Client: The target is the LPS-assembly lipoprotein LptE from Gammaproteobacteria: MLTIRRNILLLITLFMVGCGWHLKGQVELPIGLRILNLEASAVSFDTQKLLKQALLSNGVTLALDAPYTLKILQDTAKKRTLAVTTGARASEFELIQTLKFVLLDDKGEALGVPLEVTTYRTQLYDNDAVIGKAQEEQNLRRQMKRDNASKLLQRLQKVSLKRSES

The starting binder is a nanobody: QVQLQESGGGLVQAGGSLRLSCAASGSDVDLYNFGWYRQAPGKEREFVAGIYSDYGTDYADSVKGRFTISRDNDTVYLQMNSLKPEDTAVYYCAAGRGLSGFRPEAYAYWGQGTQVTVSS

In silico complex, binder last:
């Protein structure tokens, strides 16, 4: 009697522990967006790869004949000077990464205005360590692209598909 | 319309370093992808390194780990370290939009080239 109930409690506990591993980073998209065509030929292979990974890891199937297309319009990198040294050389930069995209229906018509997501980072610059700073910026840009992919998924989560048919 | 002006070529000893620059001017230059190509005498033009408008990069296998491409909005740099005599060539900057990859056919604009000579 006690041994059977204890074994049932152990099975329930193991089941609950397994369910807790999926809470962070999981975005549930509307059912109509769980199969998408991704049109991303306008951006680098690095950006295409990061977007594909983000979509796949959030339960999206990529198919050319999908009813909706996620079209990537731009992925733009900018750098803005924030501070200079006494010699008027830049010592602090703001890095800006902007991803622009739009959803298309099965006729290729936009479902709304293009959307943008943007990530910002600050890079301190040592004028005497130029080579190391280029590699550091490359790594920061890759992180910023991942953050923008996550922001894109959050925007897709909020899309309403109710505006068809009247 | 985009105009490209290369600088920084010259003569350097093997094992040395050189930094090429490509100044781009024109409308919407920040939307362009840039590439460095090189051509040795009697050889076809070959890809060296490329950088997208989103800062994604690619390199020819022969230069990986030795060359670094970077950009500052409308100026593109090629840092060349550990130079070898085989790196001797005219280096061209190129600019284009739209297509993935760094195939020569994707570039609408080319610079005049800058000579890099690596002595033994």
């Amino acid at each position: 009697m006690l041994t059977i109930r204890r074994n049932i409690l152990l099975l329930i506990t193991l089941f609950m522990v397994g369910c807790g591993w999926h809470l962070k980073g999981q975005v549930e998209l509307p059912i109509g967006l769980r199969i998408l065509n991704l049109e991303a030929s306008a951006v680098s292979f690095d950006t295409q790869k990061l977007l594909k990974q983000a979509l796949l890891s959030n339960g999206v199937t990529l198919a050319l004949d999908a009813p909706y297309t996620l079209k990537i319009l731009q992925d733009t990198a900018k750098k803005r000077t924030l501070a200079v040294t006494t010699g008027a050389r830049a010592s602090e930069f703001e890095l800006i990464q902007t991803l622009k995209f739009v959803l298309l229906d099965d006729k290729g018509e936009a479902l709304g205005v293009p959307l943008e997501v943007t990530t910002y980072r600050t890079q301190l610059y040592d004028n005497d360590a130029v080579i190391g700073k280029a590699q550091e910026e490359q790594n920061l840009r890759r992180q910023m692209k991942r953050d923008n992919a996550s922001k894109l998924l959050q925007r897709l989560q909020k899309v309403s598909l109710k505006r068809s048919e009247s | 319309q985009v105009q490209l002006q290369e600088s920084g070529g010259g003569l350097v000893q093997a094992g040395g370093s050189l930094r090429l620059s490509c100044a781009a001017s024109g409308s919407d230059v920040d939307l362009y992808n840039f590439g460095w190509y090189r051509q040795a005498p009697g050889k076809e033009r070959e890809f060296v390194a490329g950088i997208y408008s989103d800062y994604g990069t690619d390199y020819a296998d022969s230069v990986k780990g030795r060359f670094t491409i970077s950009r500052d909005n409308d100026t593109v740099y090629l840092q060349m370290n550990s130079l070898k005599p085989e790196d001797t060539a005219v280096y061209y900057c190129a600019a284009g939009r739209g297509l993935s990859g760094f195939r020569p056919e994707a570039y609408a604009y080319w610079g005049q080239g800058t000579q890099v000579t690596v002595s033994s």

How does it sit on the target?

Consultant: The predictions give it no reliable placement. Every structure and binding effect we discuss is computed, not measured. Numbering runs sequentially along each chain, without an antibody scheme. Each trial mutates the incumbent, the best design so far, and only improvements carry forward.

Client: Does pairing Leu99→Phe with Glu105→Gln, both in CDR3, make the association less stable?

Consultant: No, the predicted association becomes far more stable, and this is the new incumbent. A defined pose appears, with Phe99 against the target's loop at Ala42, Val43 and Ser44. Gln105 makes no lasting contact. The ring may help seat CDR3, but removing a negative charge could also matter, so neither mutation gets sole credit.

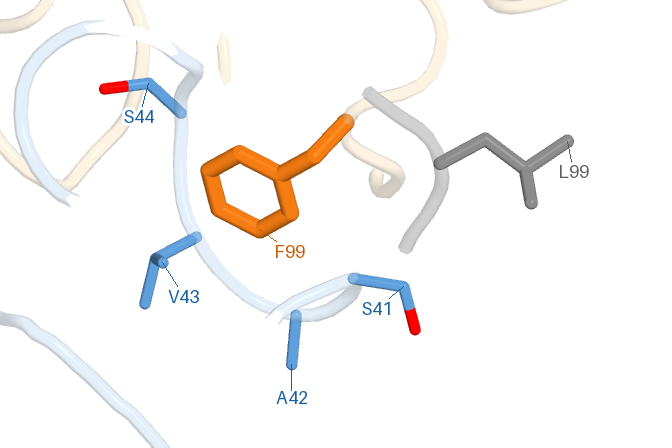
Leu99→Phe, with the old side chain gray, the new one orange, and target Ser41, Ala42, Val43 and Ser44 blue. In every panel, a dashed line is a polar contact in that particular model; only those that persist from model to model count as bonds in the text.

Client: What is your verdict on Gly56→Tyr in CDR2: help, hindrance or neither?

Consultant: A large predicted hindrance. Gly56 grazes target Ser44, Asp46 and Lys145, and with tyrosine the binder has no dependable placement. There may be no room for a ring, or the loop may need glycine's flexibility.

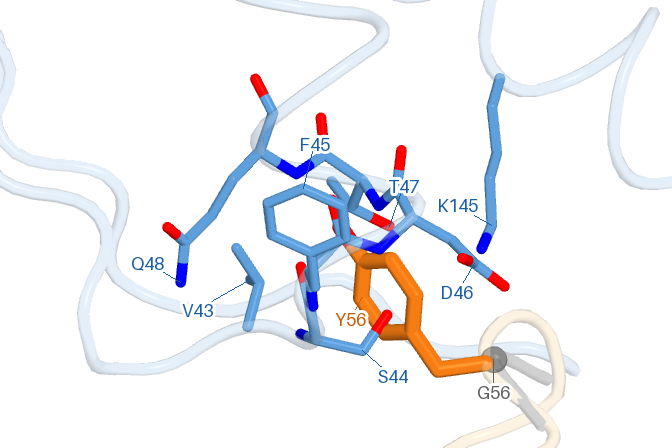
Gly56→Tyr overlaid on the earlier pose, near target Ser44, Asp46 and Lys145.

Client: Does the CDR2 variant Tyr55→His bind less or more avidly than the incumbent?

Consultant: Far less avidly, as modelled. Tyr55 rests against target Ala77, Glu137, Gln138 and Arg141, with a hydrogen bond to Glu137 and a backbone one to Gln138. Histidine leaves the pose uncertain, perhaps because its smaller ring cannot span this patch between strand and helix.

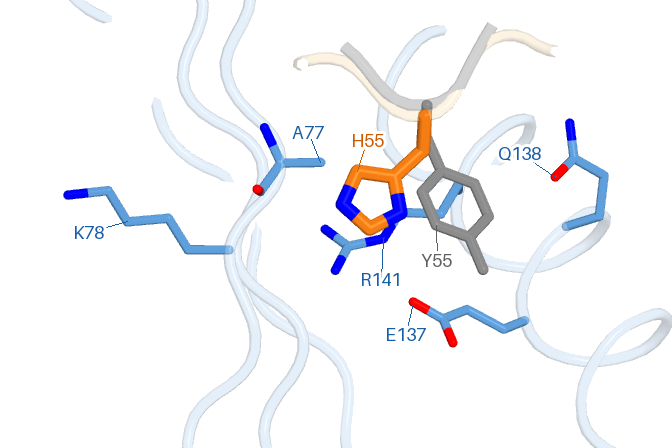
Tyr55→His overlaid on the earlier pose, near target Ala77, Glu137, Gln138 and Arg141.

Client: Does Leu31→Asn in CDR1 destabilize the association?

Consultant: No, predicted stability improves, and this becomes the incumbent. Leu31 only brushes target Gln74 and Thr76, whereas Asn31 lies against Gln74 and hydrogen-bonds to Thr76. An amide seems to suit this polar strand better than a hydrocarbon. The gain comes despite binder Tyr55 and Gln79 losing their packing against target Glu137 and Ile131, respectively.

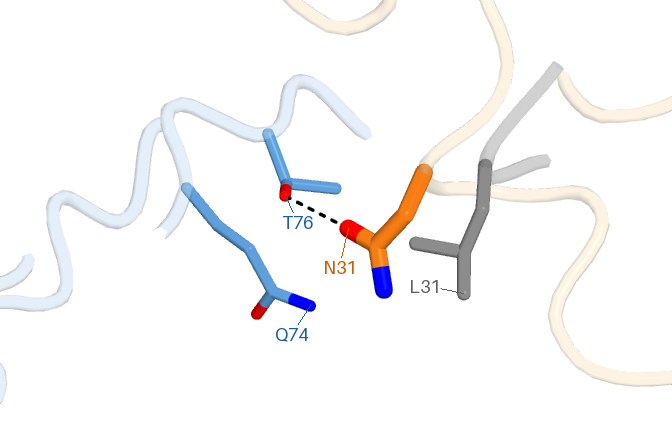
Leu31→Asn beside target Gln74 and Thr76.

Client: Do Asp54→Pro and Gly56→Ile together in CDR2 help or hinder?

Consultant: They hinder predicted binding greatly. Asp54 hydrogen-bonds to target Ser44 and Thr47, pairs backbones with Asp75 and forms a salt bridge with Lys145, while Gly56 now skims Gln138 and Lys145. The variant has no settled pose. Proline lacks both the charge and a backbone NH, and isoleucine adds bulk, so either could be responsible.

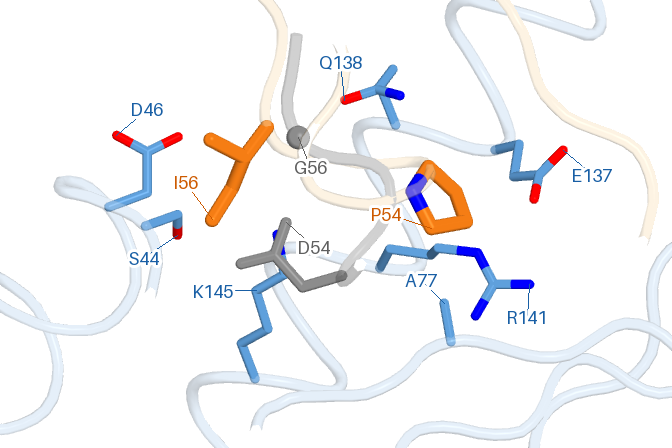
Asp54→Pro and Gly56→Ile overlaid on the earlier pose, near target Ser44, Gln138 and Lys145.

Client: Is binding less or more avid with Tyr55→Phe plus Gly98→Met in CDR3?

Consultant: Far less avid, by prediction. Phe55 keeps tyrosine's contacts with target Ala77, Gln138 and Arg141 and adds packing against Glu137 and Gln138. Gly98 grazes target Ser41 and Ala42, but methionine finds no steady partner. Binder Asn31 loses its contacts, and binder Asp30 its packing against target Lys78. Loosening CDR1 may explain the cost, though neither mutation can be singled out.

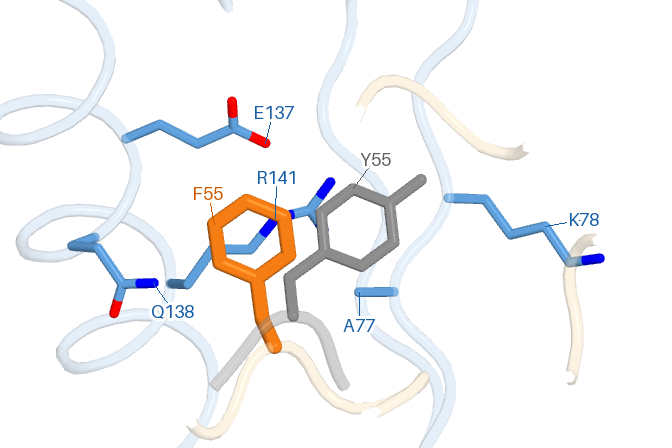
Tyr55→Phe beside target Ala77, Glu137, Gln138 and Arg141.

Client: Does Ser100→Tyr in CDR3 make the association less stable?

Consultant: Yes, far less stable in the model. Ser100 hydrogen-bonds to the backbone of target Ser41 through both its own backbone and its hydroxyl, bonds to Gln48 and sits against Phe45. Tyrosine gives no trustworthy pose, and is probably too long to put its hydroxyl in the same place.

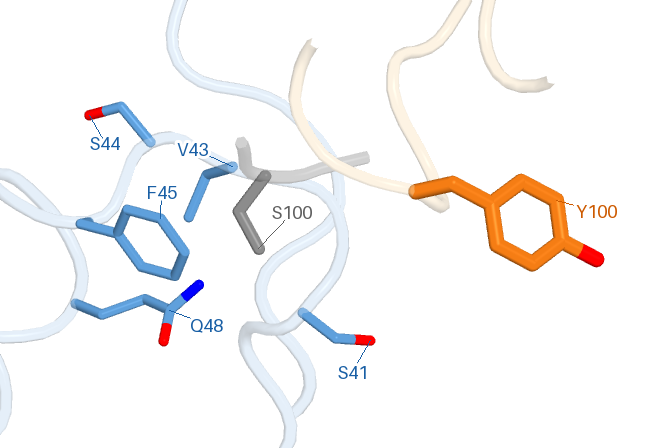
Ser100→Tyr overlaid on the earlier pose, near target Ser41, Phe45 and Gln48.

Client: Your verdict on Gly98→Pro with Ser100→Asn?

Consultant: A major predicted hindrance. Pro98 presses on target Ala42, which glycine only brushes, and binder Tyr52 gains contact with target Val43. But Asn100 keeps none of serine's interactions. That loss is a plausible cause, although proline could also distort the loop.

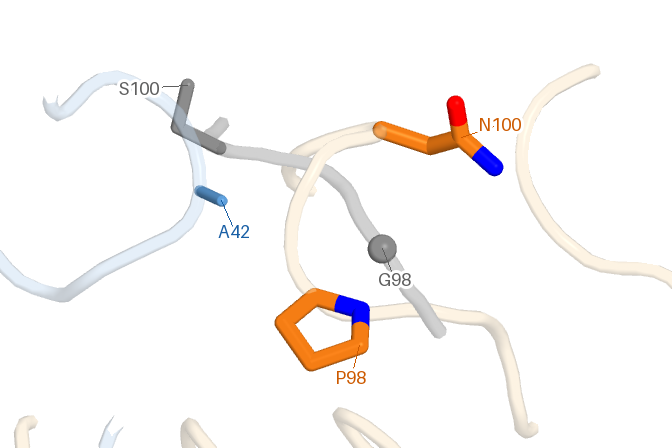
Gly98→Pro and Ser100→Asn near target Ala42, with the old binder overlaid on the new pose.

Client: With Asp28→Asn in CDR1 and Thr57→Ser in CDR2, is binding less or more avid?

Consultant: Far less avid, as computed, with no reliable pose. Asp28 only skims target Gln74, and Thr57 target Gln138. Such light contacts do not explain so large a loss.

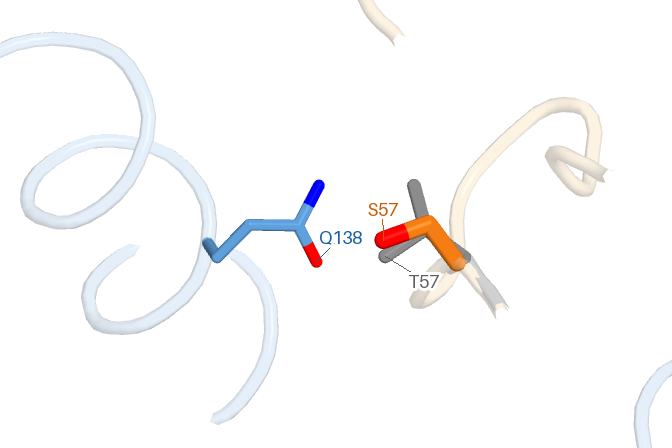
Thr57→Ser overlaid on the earlier pose, near target Gln138.

Client: Does Asp54→Glu destabilize the association?

Consultant: Yes, predicted stability falls sharply, and the placement becomes uncertain. Glutamate keeps the charge but adds a methylene group. Aspartate's shorter reach probably lets it meet target Ser44, Thr47 and Lys145 at once, beside the like charge of target Asp75.

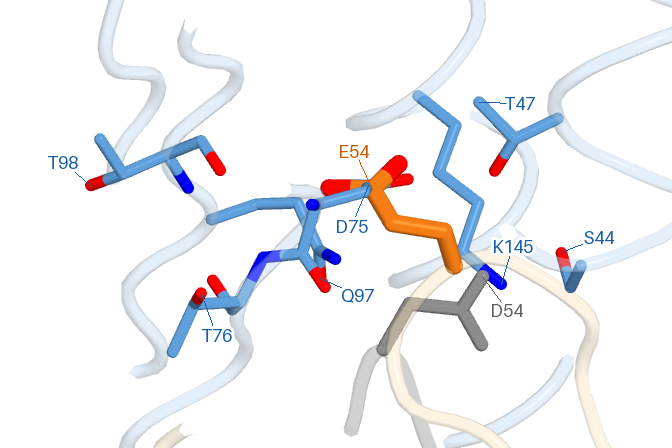
Asp54→Glu overlaid on the earlier pose, near target Ser44, Thr47, Asp75 and Lys145.

Client: Is Ser53→Val in CDR2 a help, a hindrance or neither?

Consultant: A severe hindrance, as modelled. Ser53 hydrogen-bonds to the backbone of target Asp75 and pairs backbones with Ala77. Valine yields no defined pose. It has no hydroxyl, and its branching may crowd the target's strand.

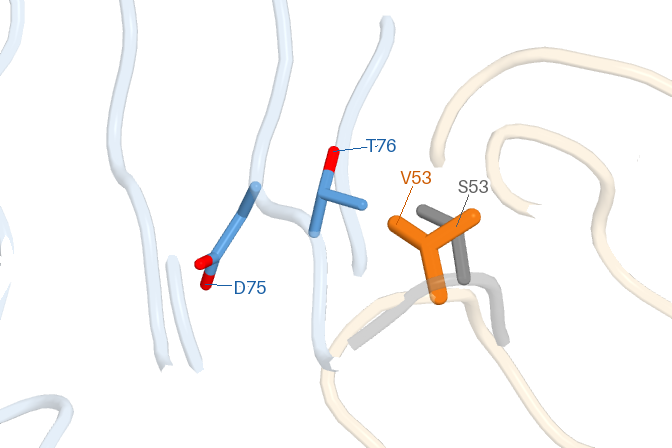
Ser53→Val overlaid on the earlier pose, near target Asp75 and Thr76.

Client: Does Gly98→Arg bind less or more avidly than the incumbent?

Consultant: Far less avidly, the predictions say. Glycine's light touch on target Ser41 and Ala42 gives way to an unresolved pose. Those contacts explain little, but glycine's small size or flexibility may help shape CDR3.

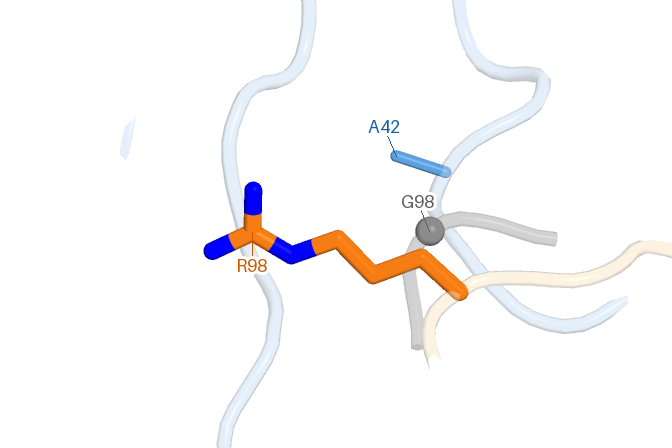
Gly98→Arg near target Ala42.

Client: Do Tyr52→Phe and Asp54→Gly, both in CDR2, lower stability?

Consultant: Yes, greatly, by prediction, and no dependable placement remains. Tyr52, which rests on target Ser44, loses only its hydroxyl, while position 54 loses the side chain that reaches target Ser44, Thr47 and Lys145. The latter looks costlier, but this trial cannot separate them.

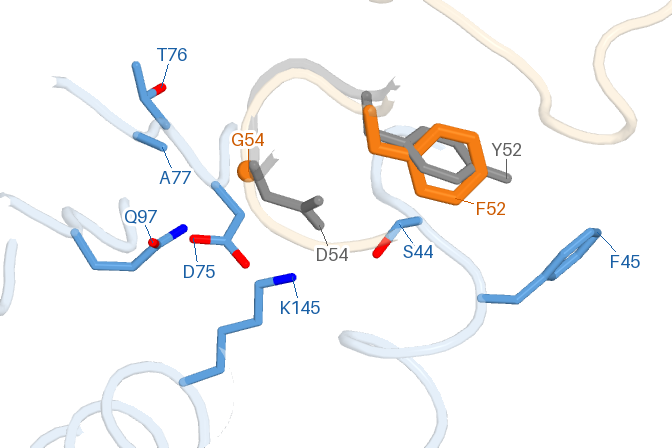
Tyr52→Phe and Asp54→Gly overlaid on the earlier pose, near target Ser44, Asp75 and Lys145.

Client: Does Tyr52→Ser help or hinder?

Consultant: It hinders predicted binding. Serine scarcely reaches target Ser44, where tyrosine packs, and the pose shifts. Binder Asp54 and Tyr55 gain contacts, but Asn31 loses its hold on target Gln74 and Thr76, and Asp30 its packing against target Lys78. The ring may help set the binder's angle.

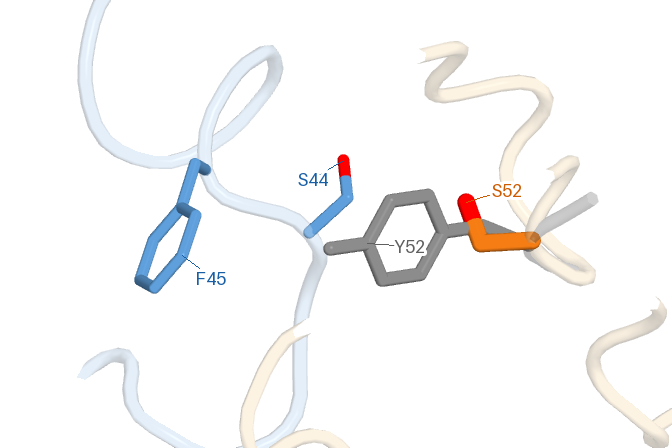
Tyr52→Ser beside target Ser44 and Phe45.

Client: Is binding less or more avid with Asn31→Phe and Tyr55→Gln?

Consultant: Far less avid in the model, with no settled pose. Phenylalanine cannot make asparagine's hydrogen bond to target Thr76, and glutamine has no ring to lay against target Ala77 and Arg141. Either loss might account for it.

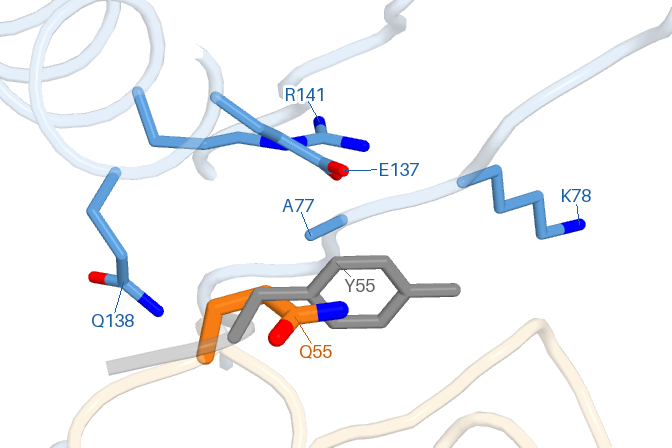
Tyr55→Gln near target Ala77, Glu137, Gln138 and Arg141.

Client: Does Tyr55→Phe with Gly98→Tyr make the association less stable?

Consultant: Yes, predicted stability drops. Phe55 again holds tyrosine's patch, while Tyr98 loses even glycine's faint contacts. Despite some gains at binder Asn31 and Asp54, Asp54 stops packing against target Lys145, and Ser100 loses its backbone pairing with target Ser41 and its contact with Phe45. Bulk at 98 may disturb CDR3, but the effect of Phe55 alone is unknown.

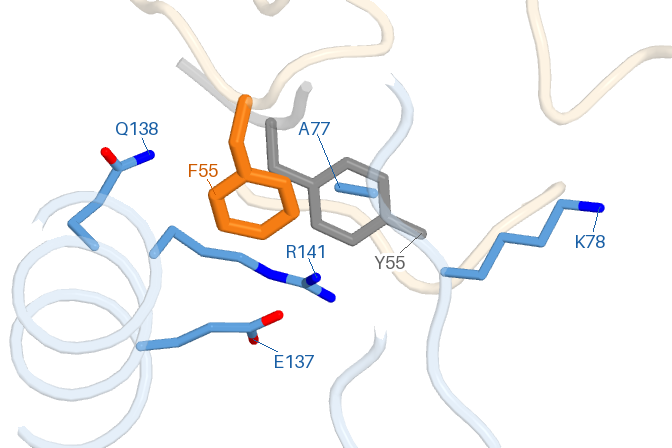
Tyr55→Phe among target Ala77, Lys78, Glu137, Gln138 and Arg141.

Client: What is your verdict on Phe99→Ala?

Consultant: A large predicted hindrance. In the incumbent, Phe99 only brushes target Ser41, Ala42 and Val43, and alanine grazes just Ser41. Binder Ser100 also loses both hydrogen bonds to Ser41, which suggests that the ring matters partly by positioning its neighbor.

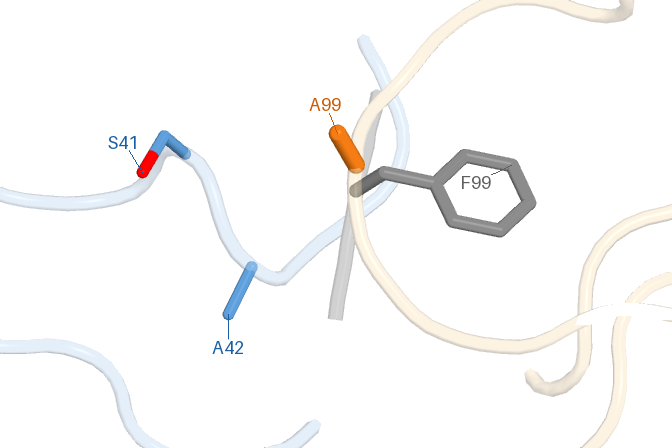
Phe99→Ala beside target Ser41 and Ala42.

Client: Does Thr57→Asn bind less or more avidly?

Consultant: Far less avidly, as computed, with no reliable placement. Thr57 merely skims target Gln138, so the contacts leave this unexplained. Threonine may support the shape of CDR2.

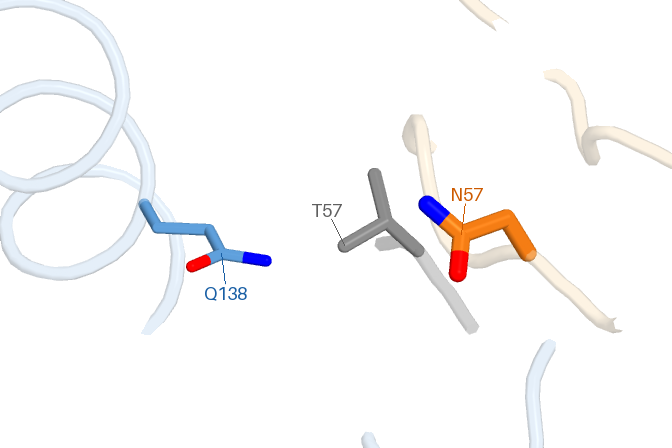
Thr57→Asn overlaid on the earlier pose, near target Gln138.

Client: Which design is best overall?

Consultant: The one carrying Leu99→Phe, Glu105→Gln and Leu31→Asn. It is predicted to bind far better than the start, with a confidently modelled interface. Its sequence is: QVQLQESGGGLVQAGGSLRLSCAASGSDVDNYNFGWYRQAPGKEREFVAGIYSDYGTDYADSVKGRFTISRDNDTVYLQMNSLKPEDTAVYYCAAGRGFSGFRPQAYAYWGQGTQVTVSS

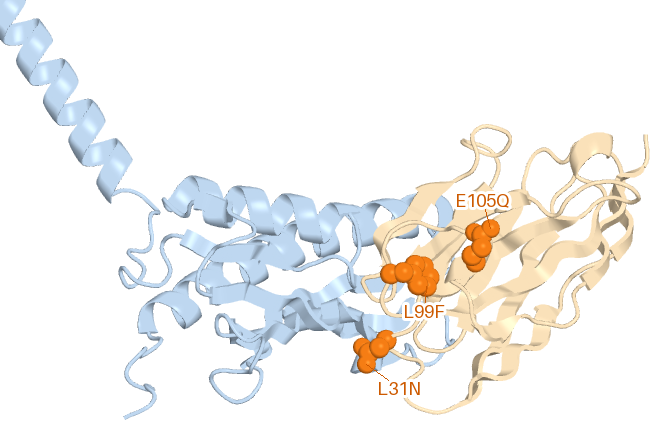
The final complex, with the target pale blue, the binder pale orange, and side chains that differ from the start as orange spheres.

Client: So what does this target want from a binder?

Consultant: The predictions favor short polar side chains, precisely placed. Binder Ser53 and Asp54 pair with the target's strand at Asp75 and Ala77, and Asp54 also reaches Ser44, Thr47 and Lys145. Binder Ser100 holds target Ser41 and Gln48. Along the target's strand, binder Asn31 bonds to Thr76, Asp30 forms a salt bridge with Lys78, and framework Asn73 bonds to the backbone of Lys79.

Around these, they favor aromatic rings on the binder: Tyr52 against the target's loop, Tyr55 between strand and helix, and Phe99 beside Ser100. They also favor keeping Gly56, Thr57 and Gly98, however slight their contacts. They argue against adding bulk at those glycines, enlarging Ser53 or Ser100, shrinking the aromatic side chains, or lengthening Asp54, even with its charge preserved.